# Editing a nanobody against a Necator americanus DUF4440 domain-containing protein

Target, the DUF4440 domain-containing protein from Necator americanus: MGSSPEAKSILAPLILEMKESLEEGNIDKIAAFYDPDAVFIEIGKSGVWGKEIKPKLMEWDQRLGKTTYKPTEEKYEMAGDYIIITMNVDVKSEKMGDIKMKITQIWRKSNNTYLIMHDEFAVL

Starting nanobody, numbered sequentially rather than by an antibody scheme: QVQLQESGGGLVQPGGSLRLSCAASGSSFTILGAGWYRQTPGNQRELVATIFRDGGIIYADSLKGRFTISRENAENTVYLQMNSLKPEDTAIYYCKYLVSLEGYGVTLYWGQGTQVTVSS

All structures and binding effects here are computed, and would need confirming at the bench.

## Design 1: Thr107→Asp

Thr107→Asp has higher predicted affinity than the starting nanobody and becomes the incumbent. Neither side chain at this CDR3 position holds a steady contact with the target. Nearby, binder Val106 gains contact with target Ile41, while binder Tyr104 loses a backbone hydrogen bond to target Ser46. The benefit may be indirect, through how the loop settles.

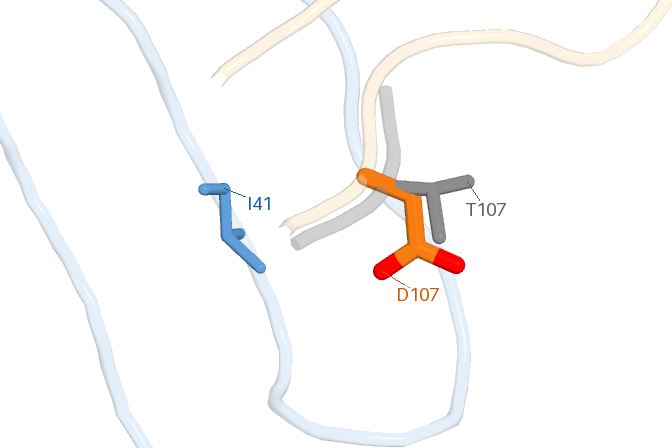
Thr107→Asp with target Ile41, showing the old side chain in gray, the new one in orange and the target's residues in blue. The close-ups each come from a single predicted structure, whose polar contacts are dashed; some don't hold up in repeat predictions, and the text doesn't count them.

## Design 2: Val106→Tyr

The model says Val106→Tyr greatly weakens the interface. In CDR3, valine nestles against target Ile41, Gly47, Val48 and Trp49, and its backbone hydrogen-bonds to that of Gly47. The tyrosine variant cannot be placed reliably, so its contacts are unknown. The ring may simply be too large for the site.

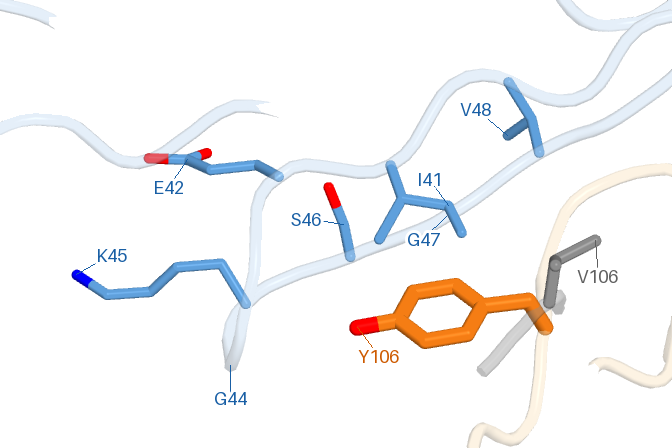
Val106→Tyr laid onto the incumbent's pose, with target residues including Ile41, Gly47 and Val48.

## Design 3: Gly56→Arg

The computed verdict on Gly56→Arg is strongly destabilizing for binding. This CDR2 glycine only grazes target Tyr82, whereas arginine brings a positive charge close to target Arg108, which loses its salt bridge with binder Asp54. Repulsion is the likely problem. Binder Leu32 also leaves target Val39, and binder Ser100 loses a hydrogen bond to target Trp49. A new salt bridge from binder Lys96 to target Glu120 does not compensate.

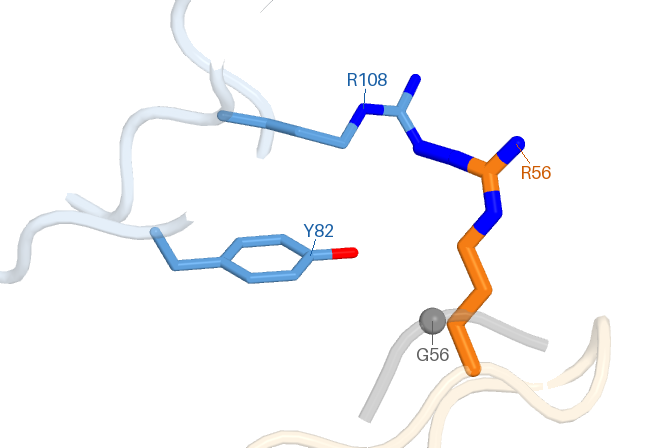
Gly56→Arg with target Tyr82 and Arg108.

## Design 4: Thr30→Arg

The binder with Thr30→Arg is expected to bind about as avidly as the incumbent, which stays. The CDR1 threonine has no lasting contact, and arginine merely brushes target Trp49. Binder Arg53 and Lys96 gain salt bridges to target Asp37 and Glu120. Binder Leu32 and Ser100 lose the same contacts as in design 3, which suggests that the damage there came mainly from the disturbance around target Arg108.

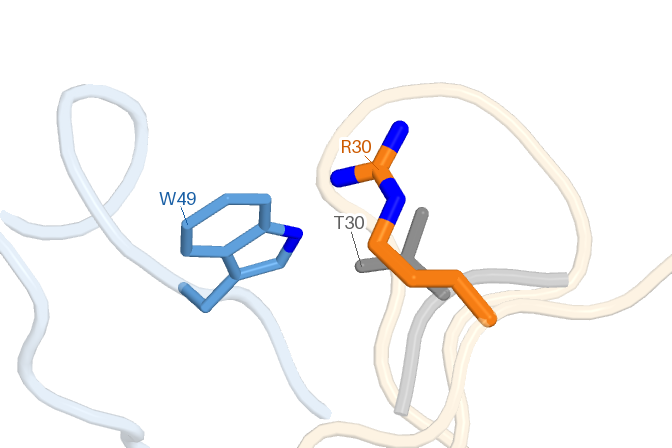
Thr30→Arg with target Trp49.

## Design 5: Ile57→Val

With Ile57→Val in place, the binder roughly matches the incumbent in predicted binding, and the edit is not kept. Both side chains make only glancing contact with target Tyr82, so trimming one carbon from this CDR2 residue probably costs little. Binder Leu98 picks up target Ile41 without evident benefit.

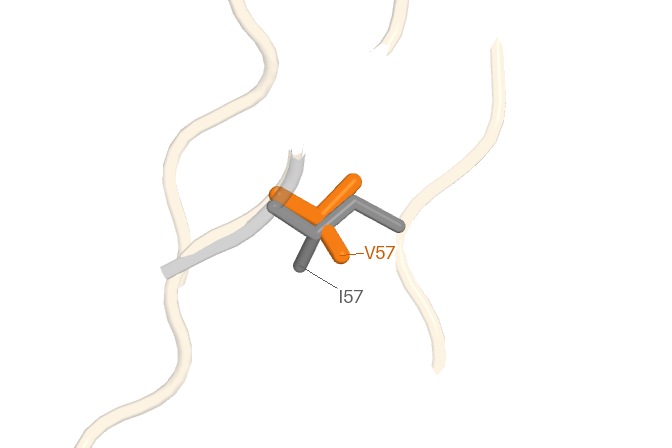
Ile57→Val, with no target residue near enough to be drawn.

## Design 6: Val106→Thr

The Val106→Thr variant's modelled affinity is far lower than the incumbent's. Threonine keeps the backbone hydrogen bond and still lies against target Ile41, Gly47 and Val48, but loses Trp49. Because it is nearly the same shape as valine, the likely cost is a hydroxyl placed among nonpolar neighbors. New contacts from binder Lys96 and Leu98 to target Glu120 and Ile41 do not rescue it.

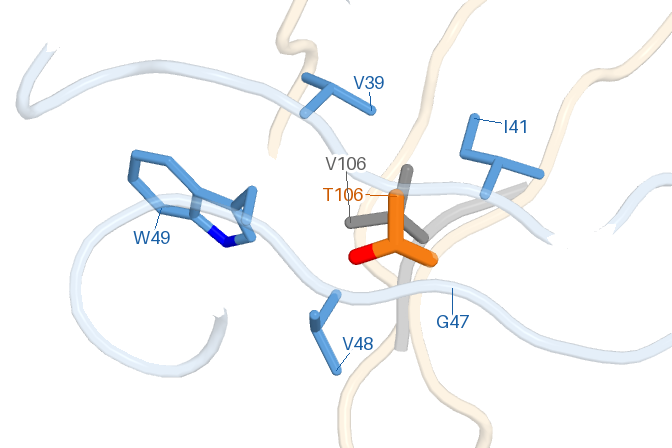
Val106→Thr with target Val39, Ile41, Gly47, Val48 and Trp49.

## Design 7: Gly105→Val

According to the model, Gly105→Val strengthens the interface, so it joins Asp107 in the incumbent. Glycine skims target Gly47, and valine adds only a light touch on Ser46. The larger change is next door in CDR3, where Tyr104 now rests on target Trp49 and forms a backbone-to-backbone hydrogen bond with it. Binder Lys96 also pairs with target Glu120, though binder Leu32 and Leu98 leave target Val39. Replacing flexible glycine plausibly favors an extended backbone suited to this hydrogen bonding.

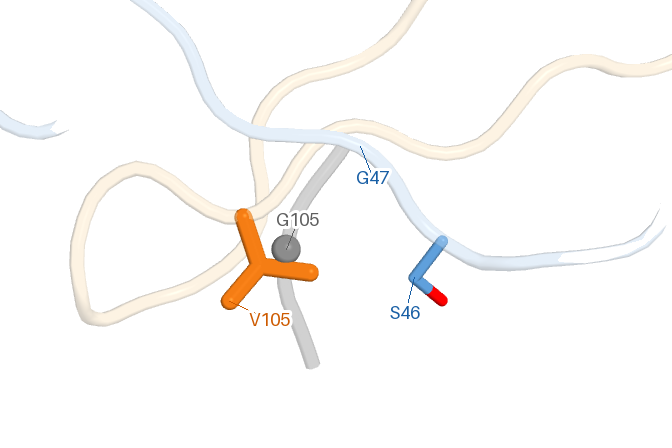
Gly105→Val with target Ser46 and Gly47.

## Design 8: Ile58→Thr

Ile58→Thr is computed to destabilize binding. The CDR2 isoleucine leans on target Tyr82 and Ile106, while threonine reaches only Tyr82. A smaller, more polar side chain seems to cover this hydrophobic patch poorly, even with binder Asp61 and Leu98 gaining contact with target Glu77 and Ile41.

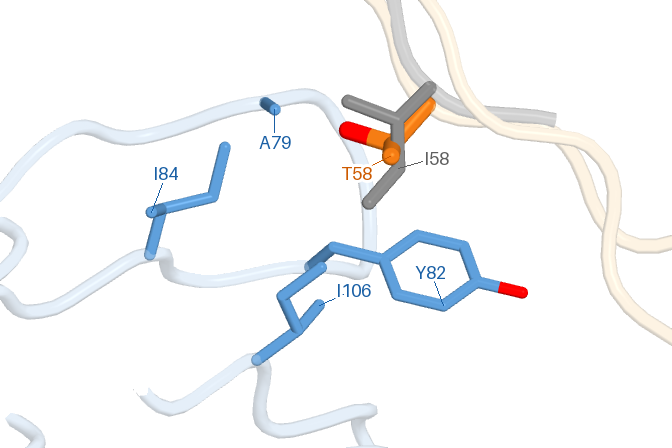
Ile58→Thr with target Ala79, Tyr82, Ile84 and Ile106.

## Design 9: Ile58→Leu

The Ile58→Leu binder is predicted to bind more avidly than the incumbent and replaces it. Leucine keeps target Tyr82 and Ile106 and adds Ala79 and Ile84. It branches one carbon farther from the backbone than isoleucine, which apparently lets it cover more of the patch. Binder Arg53 also gains a salt bridge to target Asp37.

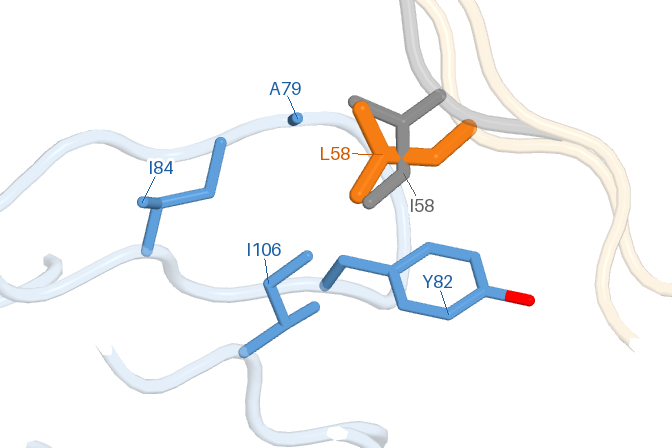
Ile58→Leu with target Ala79, Tyr82, Ile84 and Ile106.

## Design 10: Arg53→Ser

With Arg53→Ser in place, the modelled binder underperforms the incumbent. This CDR2 arginine does two jobs, pairing with target Asp37 and lying against target Trp49. Serine, short and uncharged, holds neither contact, which probably explains the drop.

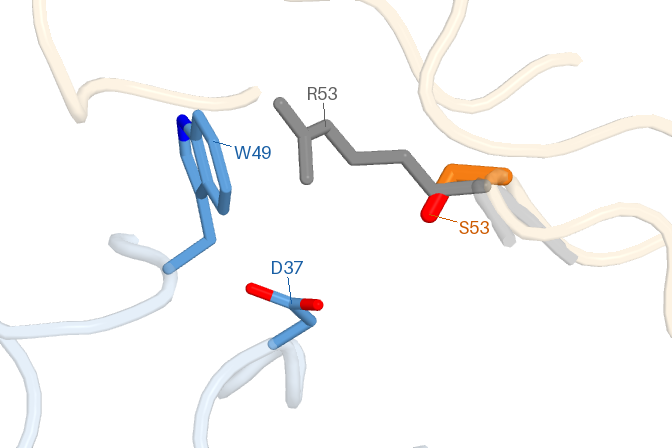
Arg53→Ser with target Asp37 and Trp49.

## Design 11: Asp54→Glu

Predicted affinity with Asp54→Glu is lower than the incumbent's. Both acids form the salt bridge from CDR2 to target Arg108, so the contacts do not explain the difference.

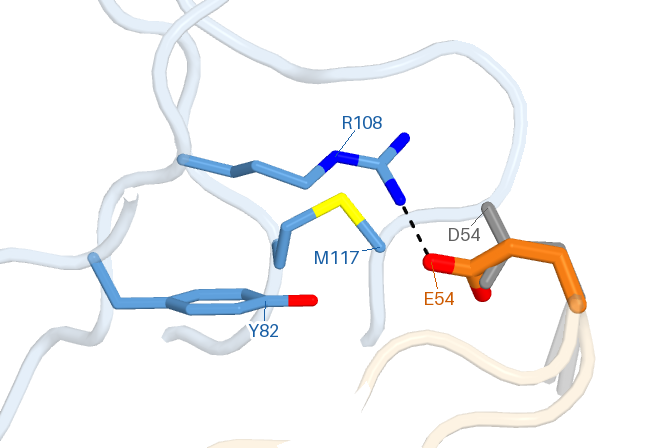
Asp54→Glu with target Tyr82, Arg108 and Met117.

## Design 12: Leu58→Tyr

The model says Leu58→Tyr weakens the interface severely. Tyrosine retains target Ala79, Tyr82 and Ile84 and adds a hydrogen bond to Glu77, but loses Ile106, as threonine did. The bulky ring probably fits the patch poorly, and the new hydrogen bond does not make up for it.

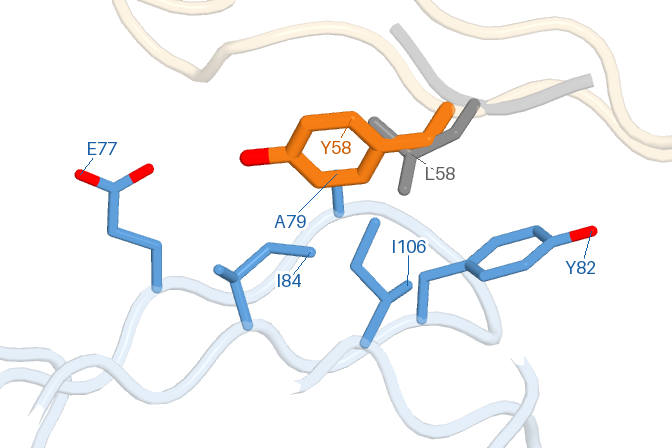
Leu58→Tyr with target Glu77, Ala79, Tyr82, Ile84 and Ile106.

## Design 13: Leu32→Ile

The predicted verdict on Leu32→Ile is stabilizing for binding, and the edit is carried forward. Either CDR1 side chain sits against target Trp49. Elsewhere, binder Asp107 settles against target Ser46, binder Val106 loses target Ile41, and binder Asp54 approaches the like charges of target Asp35 and Asp37. These mixed changes offer no clear reason for the gain.

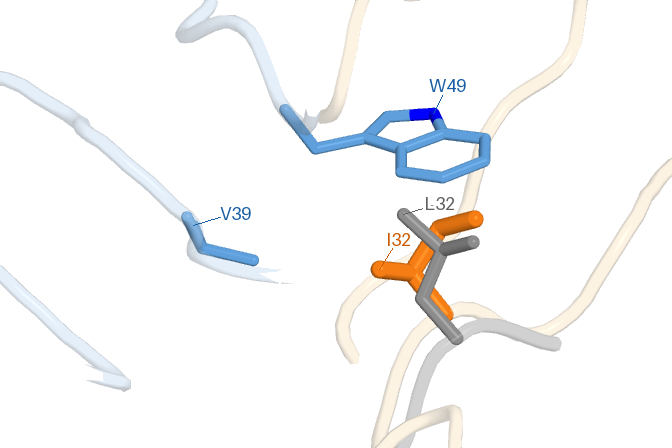
Leu32→Ile with target Val39 and Trp49.

## Design 14: Val105→Pro

The binder with Val105→Pro is expected to bind less avidly than the incumbent. Valine lightly touches target Ser46, Gly47 and Trp49, and proline only Gly47. Binder Asp107 loses its packing against target Ser46, while binder Leu98 and Val106 gain target Ile41 and Trp49. Proline's ring may restrict the backbone to a less suitable shape.

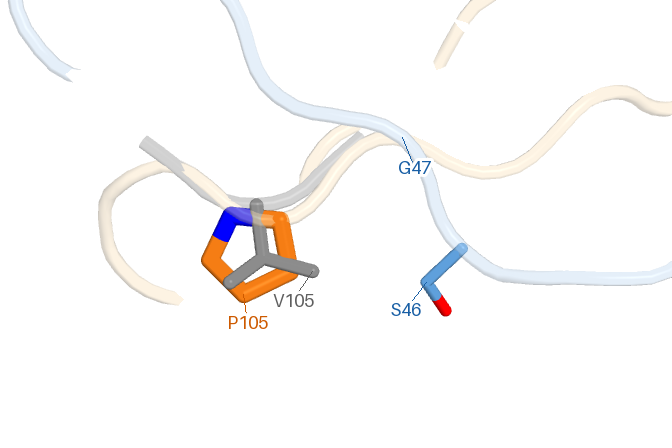
Val105→Pro with target Ser46 and Gly47.

## Design 15: Phe52→Tyr

With Phe52→Tyr in place, the binder falls short of the incumbent in the prediction. The CDR2 phenylalanine sits among target Tyr82, Ile106 and Met117. Tyrosine touches and hydrogen-bonds to target His118 but gives up Ile106, so its hydroxyl may draw the ring off that hydrophobic contact. Binder Asp54 moving away from target Asp35 does not offset the loss.

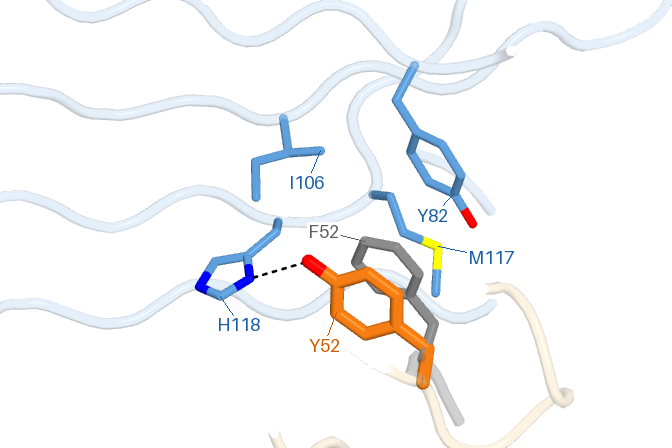
Phe52→Tyr with target Tyr82, Ile106, Met117 and His118.

## Design 16: Leu58→Ile

The reversion Leu58→Ile has lower computed affinity than the incumbent. Isoleucine keeps target Tyr82 and Ile106 but loses Ala79 and Ile84, mirroring design 9. Binder Asp54 is no longer close to target Asp35 and Asp37, yet the lost hydrophobic coverage appears to matter more.

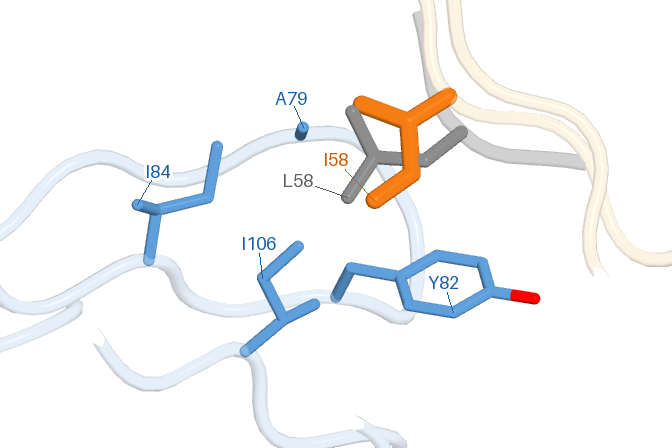
Leu58→Ile with target Ala79, Tyr82, Ile84 and Ile106.

## Design 17: Val105→His

The model says Val105→His leaves the interface about as strong, so valine stays. Histidine grazes target Gly47, Val48 and Trp49, much as valine grazes Ser46, Gly47 and Trp49. Binder Asp107 loses its hydrogen bond and packing with target Ser46 at no evident cost. That such different side chains tie supports a role for position 105 in shaping the backbone.

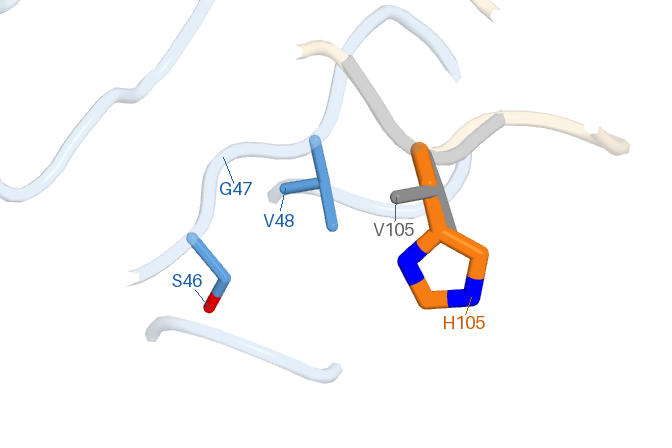
Val105→His with target Ser46, Gly47 and Val48.

## The best design: Leu32→Ile + Ile58→Leu + Gly105→Val + Thr107→Asp

Design 13 is the best overall, with a confidently modelled interface and far better predicted binding than the starting nanobody.

Its sequence: QVQLQESGGGLVQPGGSLRLSCAASGSSFTIIGAGWYRQTPGNQRELVATIFRDGGILYADSLKGRFTISRENAENTVYLQMNSLKPEDTAIYYCKYLVSLEGYVVDLYWGQGTQVTVSS

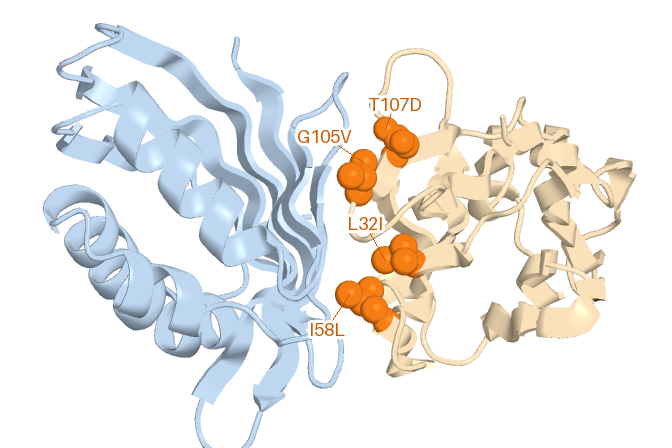
The final complex, with the target in pale blue, the binder in pale orange and the side chains that differ from the start as orange spheres.

## What this target wants from a binder

In CDR2, the predictions favor well-fitted hydrophobic side chains: Phe52 against target Tyr82, Ile106 and Met117, and Leu58 across target Ala79, Tyr82, Ile84 and Ile106. Every hydroxyl-bearing replacement tried at these two positions loses target Ile106 and lowers predicted binding, even when it adds a hydrogen bond. Alongside them, binder Arg53 and Asp54 complement target Asp37 and Arg108. Serine at binder position 53, glutamate at 54 and especially arginine at 56 are disfavored.

In CDR3, the predictions favor backbone hydrogen bonds from Tyr104 and Val106 to target Trp49 and Gly47. Binder position 106 calls for a compact nonpolar side chain, with both threonine and tyrosine heavily penalized. At 105, valine or histidine is preferred to glycine or proline. Binder Asp107 beside target Ser46, and CDR1 Ile32 against target Trp49, also improve predicted binding, though the contacts leave the reasons open.